# Tuning a nanobody against an iron-sulfur cluster biogenesis protein

The target was an FeS cluster biogenesis domain-containing protein from Candidatus Lambdaproteobacteria, and the sequence used may represent just one domain of it.

Target: MFVITQRAAEQFLAALQEMPEEGLALRIFARRAEKGMAYNMGFDKAQAGDLEYQISGINVVVDPETDHNVTDMMIDFGQLDGAEQFIFANPQDQDPETCGSTAGSSSCGSGCTCG

The binder was a nanobody of 119 residues.

Starting design: QVQLQESGGGLVQAGGSLRLSCAASGTTVALFTTGWYRQAPGKQREWVAGIDMAGSTDYADFVKGRFTISRDNAKNTVFLQMNSLKPEDTAVYYCNRYIPRSRRGVGPWGKGTQVTVSS

Structure prediction before any mutation:
């Protein structure tokens, strides 16, 4: 399960009211890419095979692989690069430069934070 | 009211470049999926490229590698950079909000911006 902040939910609801078509849900698609997670997001009608959720008053549809990939993700709306836009905060979207596994290294120096 | 206005068309020789603009008003452009379409005389309007609410892009095969769609949220504008233009790219270009699965434009169509490519 993922979270939509109040700010983001307000924006999705306002955007849905501006759409000339009724009955739209928020479709989210997430797949692992070479560097973290790649997202698609848009309004669409629910289809057979979708997993359907209601999150912060928003009807959300995802495919089963996306459902796994967005567990514990947060979607926010706020300032980024000088403009308001959607922000995806996903614990599974880790930089591959993070420190290695906990497998036994006592030599983790000052660079172990990797970030 | 959401409004999209096209600009940036013109006459250019084959091999040339143009950058089209789709300026949004009445909303934040990042709140919907925006696409470029084109229509040549006597033909049906066809989808060219799109950029979604997460910023991901997609392209029709006939423009892949030559055209680039982008969005500047600070300017509330979607752009289409058209490189290596060919005479068959001659058309009126439109932008619209659309449903990604069908690529069907859902808002009102504007006047568009004419692109003419001479050989």
């Amino acid at each position: 399960m993922f979270v939509i902040t109040q700010r983001a939910a307000e924006q999705f609801l306002a955007a849905l009211q501006e759409m000339p078509e009724e009955g739209l849900a928020l479709r989210i698609f997430a797949r692992r890419a070479e560097k973290g997670m790649a997202y698609n997001m848009g309004f669409d009608k629910a289809q057979a095979g979708d997993l359907e959720y209601q999150i912060s008053g928003i009807n959300v549809v995802v495919d089963p692989e996306t459902d796994h990939n967005v567990t514990d993700m947060m979607i926010d709306f706020g300032q980024l690069d000088g403009a308001e836009q959607f922000i995806f905060a996903n614990p599974q979207d880790q930089d591959p430069e993070t420190c290695g596994s906990t497998a036994g290294s006592s030599s983790c120096g000052s660079g172990c934070t990797c970030g | 009211q959401v409004q999209l206005q096209e600009s940036g068309g013109g006459l250019v020789q084959a091999g040339g470049s143009l950058r089209l603009s789709c300026a949004a008003s009445g909303t934040t452009v990042a709140l919907f999926t925006t696409g470029w379409y084109r229509q040549a005389p006597g033909k049906q309007r066809e989808w060219v490229a799109g950029i979604d609410m997460a910023g991901s892009t997609d392209y029709a095969d006939f423009v892949k590698g030559r055209f680039t769609i982008s969005r500047d949220n600070a300017k509330n504008t979607v752009f289409l950079q058209m490189n290596s233009l060919k005479p068959e790219d001659t058309a009126v270009y439109y932008c619209n909000r659309y449903i990604p699965r069908s690529r069907r434009g859902v808002g009102p169509w504007g006047k568009g911006t004419q692109v003419t490519v001479s050989s």

The site on the target combined a helical stretch around Gln11 to Glu18, the loop after it, and strands including Tyr39 to Asp44 and Ala83 to Phe88. The nanobody met it mainly through its binding loops, CDR1, CDR2 and CDR3. Numbering is sequential along each chain, with no antibody scheme applied.

All structures and binding effects here were computed, not measured. A script chose the mutations, always in the nanobody, and each variant was built on the running best and compared with it.

## Serine 56 to aspartate, isoleucine 99 to valine, glycine 107 to serine

Together, these mutations were predicted to weaken binding and were dropped. In CDR2, Ser56 had hydrogen-bonded to the backbone of target Tyr39, whereas aspartate bonded to target Asn40. In CDR3, the smaller Val99 still touched target Leu24, while Ser107 lost glycine's faint contact with target Pro20. No single mutation could be blamed.

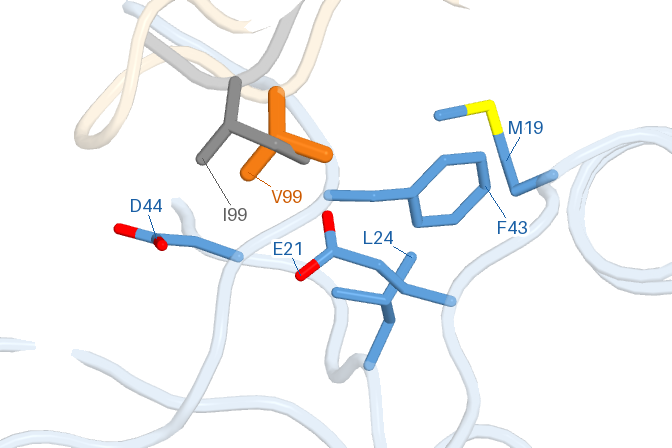
Isoleucine 99 to valine near target Leu24 and Phe43, with the old side chain gray, the new one orange and target residues blue. Dashes in these pictures mark polar contacts in a single prediction; only those that persist from model to model count as bonds in the text.

## Isoleucine 99 to proline

Proline at position 99 was expected to reduce affinity sharply, so isoleucine stayed. Ile99 had rested against target Leu24, but proline only grazed target Phe43. Losing that hydrophobic contact probably hurt, and a rigid ring beside the nanobody's existing Pro100 may also have distorted CDR3.

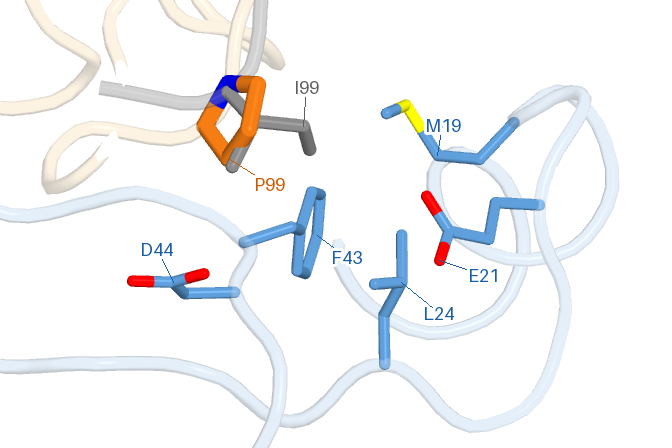
Isoleucine 99 to proline, with target Met19, Leu24 and Phe43.

## Alanine 30 to valine

With valine at this CDR1 position, predicted affinity was higher, and the variant became the running best. Alanine had scarcely reached target Phe86, while valine nestled against target Phe77, Gln85 and Phe86. Its extra methyl groups probably filled space beside the aromatic rings.

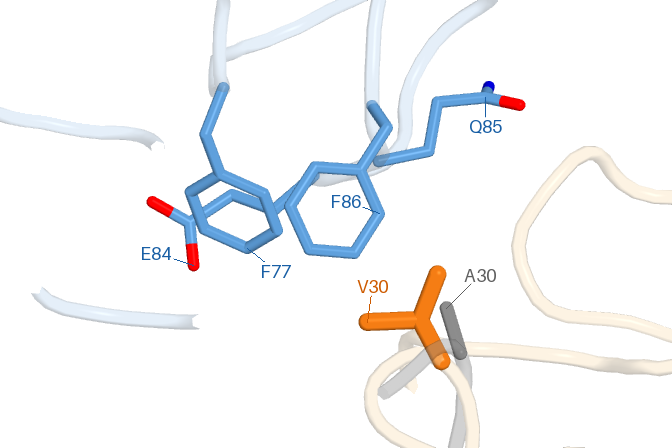
Alanine 30 to valine among target Phe77, Gln85 and Phe86.

## Valine 30 to arginine, aspartate 52 to glutamate, isoleucine 99 to leucine

This variant underperformed badly in silico and was discarded. Of valine's partners, Arg30 kept only target Phe77. In CDR2, Asp52 had hydrogen-bonded to target Asn40 and the backbone of Met41, and the longer glutamate lost those bonds. Leu99 preserved isoleucine's contacts, making the other mutations the likelier culprits.

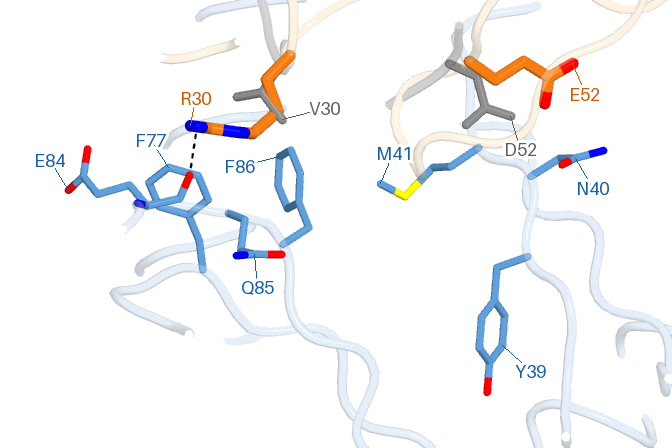
Valine 30 to arginine and aspartate 52 to glutamate, with target Asn40, Met41, Phe77 and Phe86.

## Valine 30 to alanine, aspartate 52 to glutamate, arginine 101 to serine

Predicted affinity was far lower for this combination, which was also dropped. Ala30 undid the earlier gain in packing. Glu52 kept the bond to the target's Met41 backbone this time, but again lost the one to Asn40. In CDR3, Ser101 hydrogen-bonded to target Asp44 while giving up arginine's contacts with target Arg27 and Gln47.

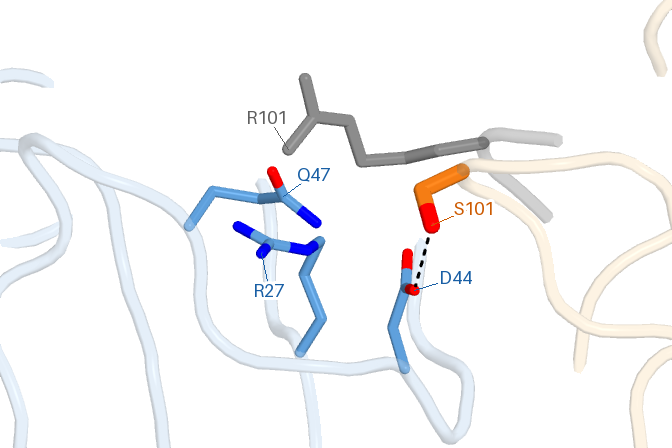
Arginine 101 to serine beside target Arg27, Asp44 and Gln47.

## Arginine 97 to asparagine, arginine 104 to histidine, valine 106 to tryptophan

These CDR3 mutations were predicted to weaken binding severely and were not kept. Previously, Arg97 had bonded to the backbone of target Glu18, Arg104 had formed a salt bridge with target Glu21, and Val106 had touched target Pro20. The variant could not be placed reliably on the target, so its contacts were unknown. Removing positive charge near glutamates or adding a bulky ring could each have contributed.

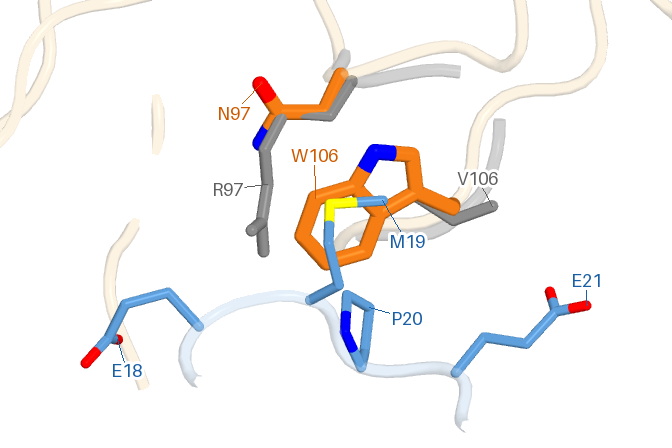
Valine 106 to tryptophan and arginine 97 to asparagine, laid onto the earlier design's pose near target Glu18, Pro20 and Glu21.

## Proline 100 to phenylalanine

Phenylalanine at CDR3 position 100 was expected to enhance affinity, and it joined Val30 in the running best. Proline had only brushed target Gly42 and Phe43. Phenylalanine spread across target Arg27, Phe29, Asn40, Gly42 and Asp44, and its backbone hydrogen-bonded to that of target Phe43. Both features plausibly helped: the side chain covered more surface, and the backbone gained the amide hydrogen that proline lacks.

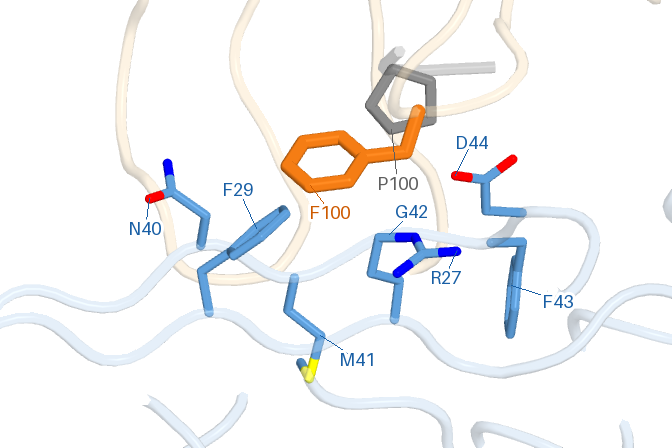
Proline 100 to phenylalanine, with target Arg27, Phe29, Gly42 and Phe43.

## Isoleucine 99 to lysine

Lysine at position 99 underperformed in silico, so isoleucine remained. The new side chain left target Leu24 and Asp44 for a salt bridge with target Glu21, while the nanobody's Arg104 lost its own bridge to that glutamate. The variant apparently sacrificed hydrophobic contact merely to swap one ion pair for another.

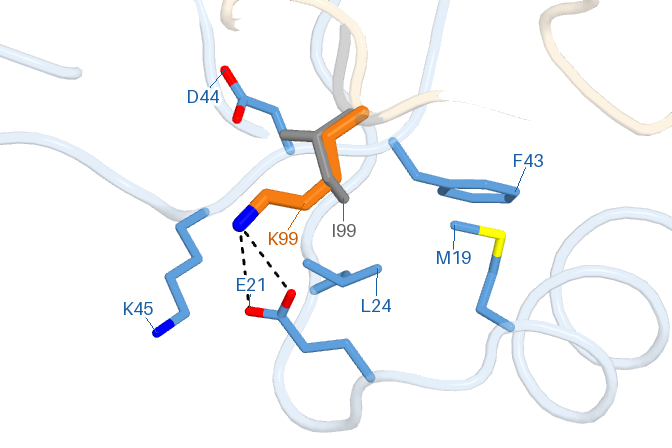
Isoleucine 99 to lysine near target Glu21, Leu24 and Asp44.

## Aspartate 52 to tyrosine

Tyrosine at position 52 was predicted to weaken binding greatly and was rejected. It leaned on target Asn40 but made neither of aspartate's hydrogen bonds, and the nanobody's nearby Ala54 lost contact with Asn40. As an isolated mutation, it gave the clearest sign that this spot suited a short polar side chain.

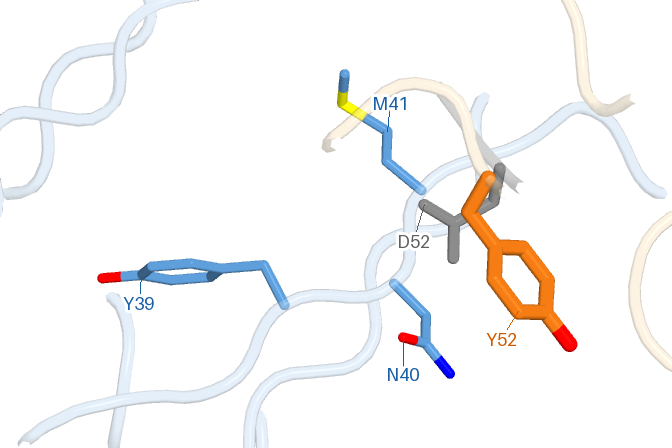
Aspartate 52 to tyrosine beside target Tyr39, Asn40 and Met41.

## Valine 30 to threonine, leucine 31 to phenylalanine, isoleucine 99 to valine

Predicted affinity was lower with these mutations, and none was carried forward. Thr30, shaped like valine but polar, exchanged target Phe77 for Phe86. In CDR1, Phe31 added target Gln11 and Phe77 to leucine's contact with Phe86, while Val99 lost target Leu24. A broader footprint at one position did not ensure a better variant.

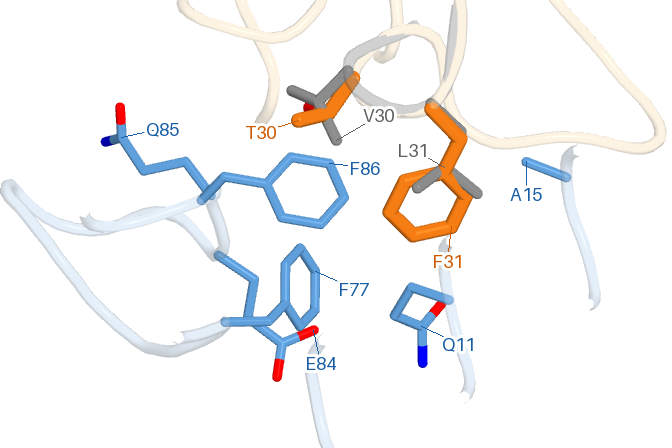
Leucine 31 to phenylalanine and valine 30 to threonine, with target Gln11, Phe77, Gln85 and Phe86.

## Valine 30 to proline, leucine 31 to phenylalanine, aspartate 52 to threonine

This set was expected to reduce affinity substantially and was set aside. Pro30 had no lasting contact with the target, although Phe31 reached target Phe77 and Phe86. Thr52 kept a hydrogen bond to target Asn40 but lost hold of Met41. The losses at positions 30 and 52 were both plausible causes.

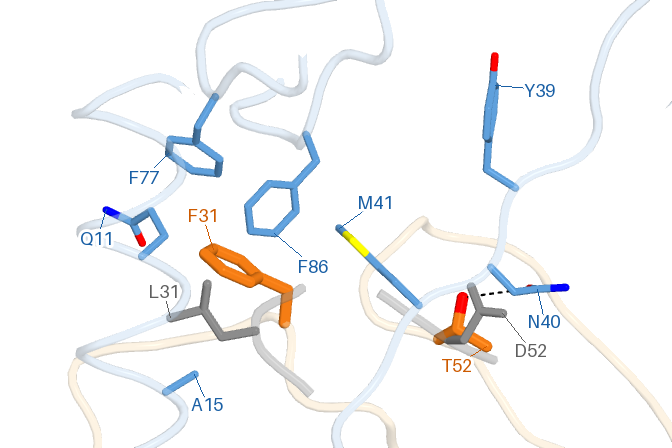
Leucine 31 to phenylalanine and aspartate 52 to threonine, with target Asn40, Met41, Phe77 and Phe86.

## Serine 56 to tyrosine, phenylalanine 100 to leucine, arginine 101 to phenylalanine

The variant performed about as well in silico as the running best, which stayed in place. Tyr56 traded serine's bond to target Tyr39 for contact with Asn40. Leu100 covered much of phenylalanine's patch and kept the backbone bond to target Phe43. Phe101 lay against target Arg27, Phe29 and Asn40, removing a positive charge from beside Arg27. Gains and losses may have cancelled.

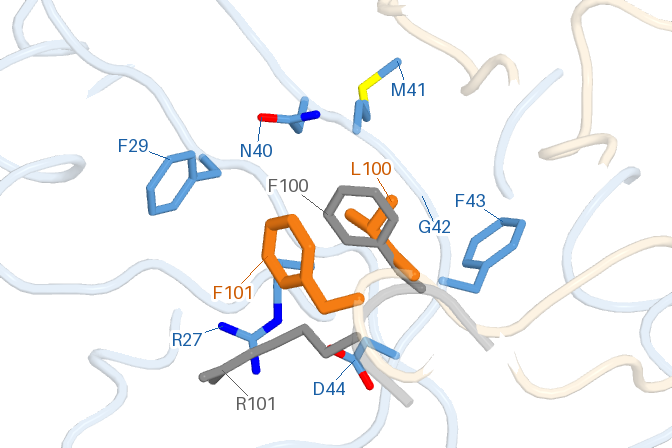
Phenylalanine 100 to leucine and arginine 101 to phenylalanine, with target Arg27, Phe29, Asn40 and Phe43.

## Phenylalanine 100 to tyrosine

Tyrosine at position 100 left predicted affinity essentially unchanged, and phenylalanine was retained. It preserved the backbone bond to target Phe43 and added a hydrogen bond to target Asn40, but lost contact with Arg27. The new bond may have only repaid the cost of taking a hydroxyl out of water.

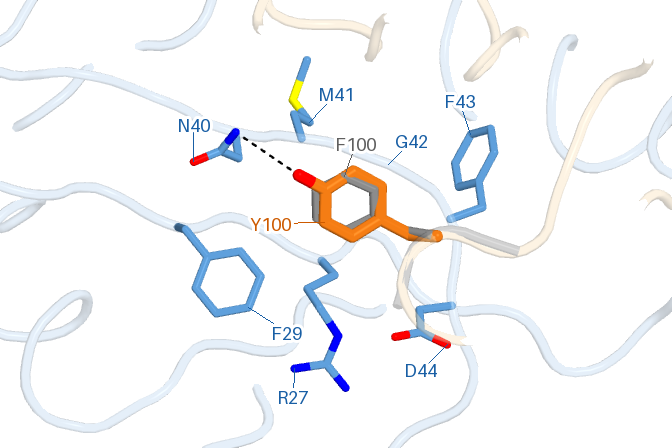
Phenylalanine 100 to tyrosine near target Phe29, Asn40 and Phe43.

## Threonine 33 to proline

Proline at this CDR1 position made no clear difference to predicted binding and was not adopted. Threonine had skimmed target Met41 and Gly42, and proline settled against Gly42. That contact was perhaps too modest to matter.

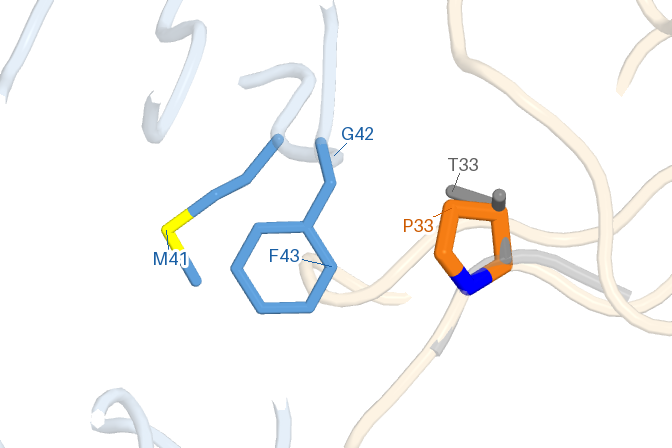
Threonine 33 to proline beside target Met41, Gly42 and Phe43.

## Leucine 31 to valine, aspartate 52 to glycine, tyrosine 98 to phenylalanine

Predicted affinity was much lower here, leaving the running best unchanged. Val31 kept target Phe86 and added Ala15, and CDR3's Phe98 remained as marginal a neighbor of target Phe43 as tyrosine had been. Gly52, with no side chain, lost aspartate's hydrogen bonds. That was the likeliest cause, given the other results at position 52.

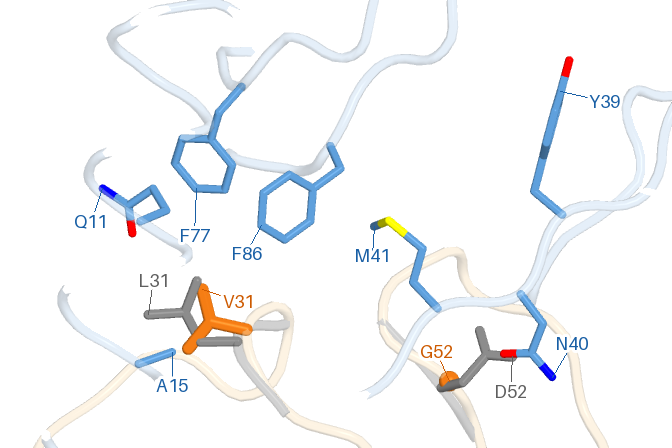
Leucine 31 to valine and aspartate 52 to glycine, with target Ala15, Asn40, Met41 and Phe86.

## Threonine 28 to arginine, threonine 34 to methionine, valine 106 to isoleucine

These mutations were predicted to strengthen binding, and all were kept. In CDR1, Arg28 formed a salt bridge with target Glu84 where threonine had made no stable contact, while position 34 stayed uninvolved. Ile106 extended valine's contact with target Pro20 to include Met19. The ion pair and the added hydrophobic surface were both plausible contributors, but neither was tested alone.

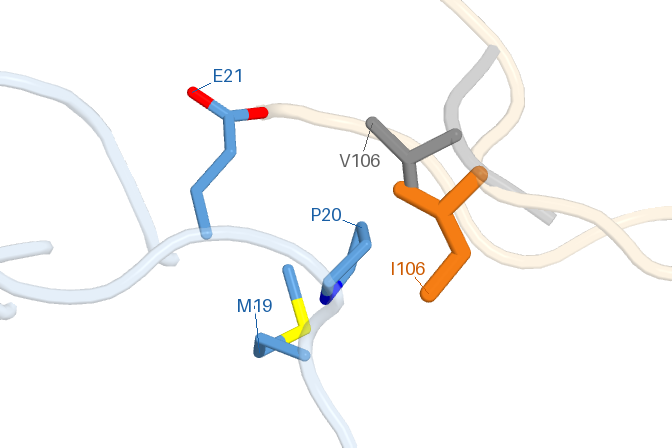
Valine 106 to isoleucine beside target Met19, Pro20 and Glu21.

## The resulting nanobody

The best design overall carried Arg28, Val30, Met34, Phe100 and Ile106. It far outperformed the starting design in silico, and its interface was modelled with confidence.

Final design: QVQLQESGGGLVQAGGSLRLSCAASGTRVVLFTMGWYRQAPGKQREWVAGIDMAGSTDYADFVKGRFTISRDNAKNTVFLQMNSLKPEDTAVYYCNRYIFRSRRGIGPWGKGTQVTVSS

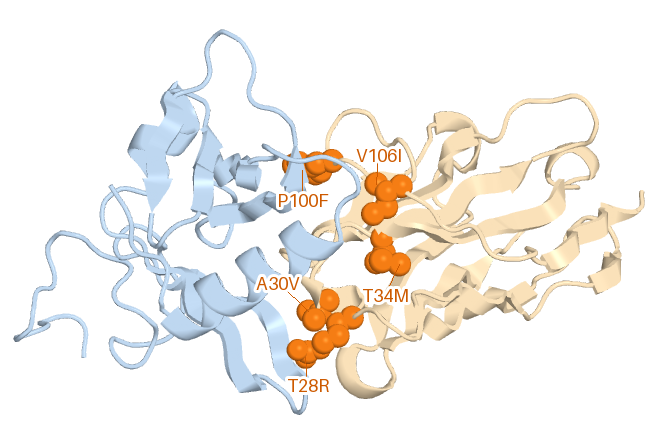
The final complex, with the target pale blue, the nanobody pale orange and side chains that differ from the start as orange spheres.

## What this target wants from a binder

The predictions favored a firm hold on the target's Tyr39 to Asp44 strand. Nanobody Asp52 hydrogen-bonded to target Asn40, and every variant replacing it fared far worse. Met53, never mutated, lay among target Phe12, Phe43 and Phe86 and paired its backbone with Met41. Position 100 favored a large, mostly hydrophobic residue able to bond to the target's Phe43 backbone: phenylalanine, tyrosine or, in one combination, leucine.

Around that strand, the models favored moderately sized hydrophobic side chains: Val30 and Leu31 by target Phe77 and Phe86, Ile99 against Leu24, and Ile106 against Met19 and Pro20. Nanobody Arg28, Arg97 and Arg104 paired with target Glu84, Glu18 and Glu21, respectively, though their individual value was untested.

The predictions argued against replacing Asp52, shrinking Val30 to alanine, putting proline or lysine at position 99, or returning proline to position 100.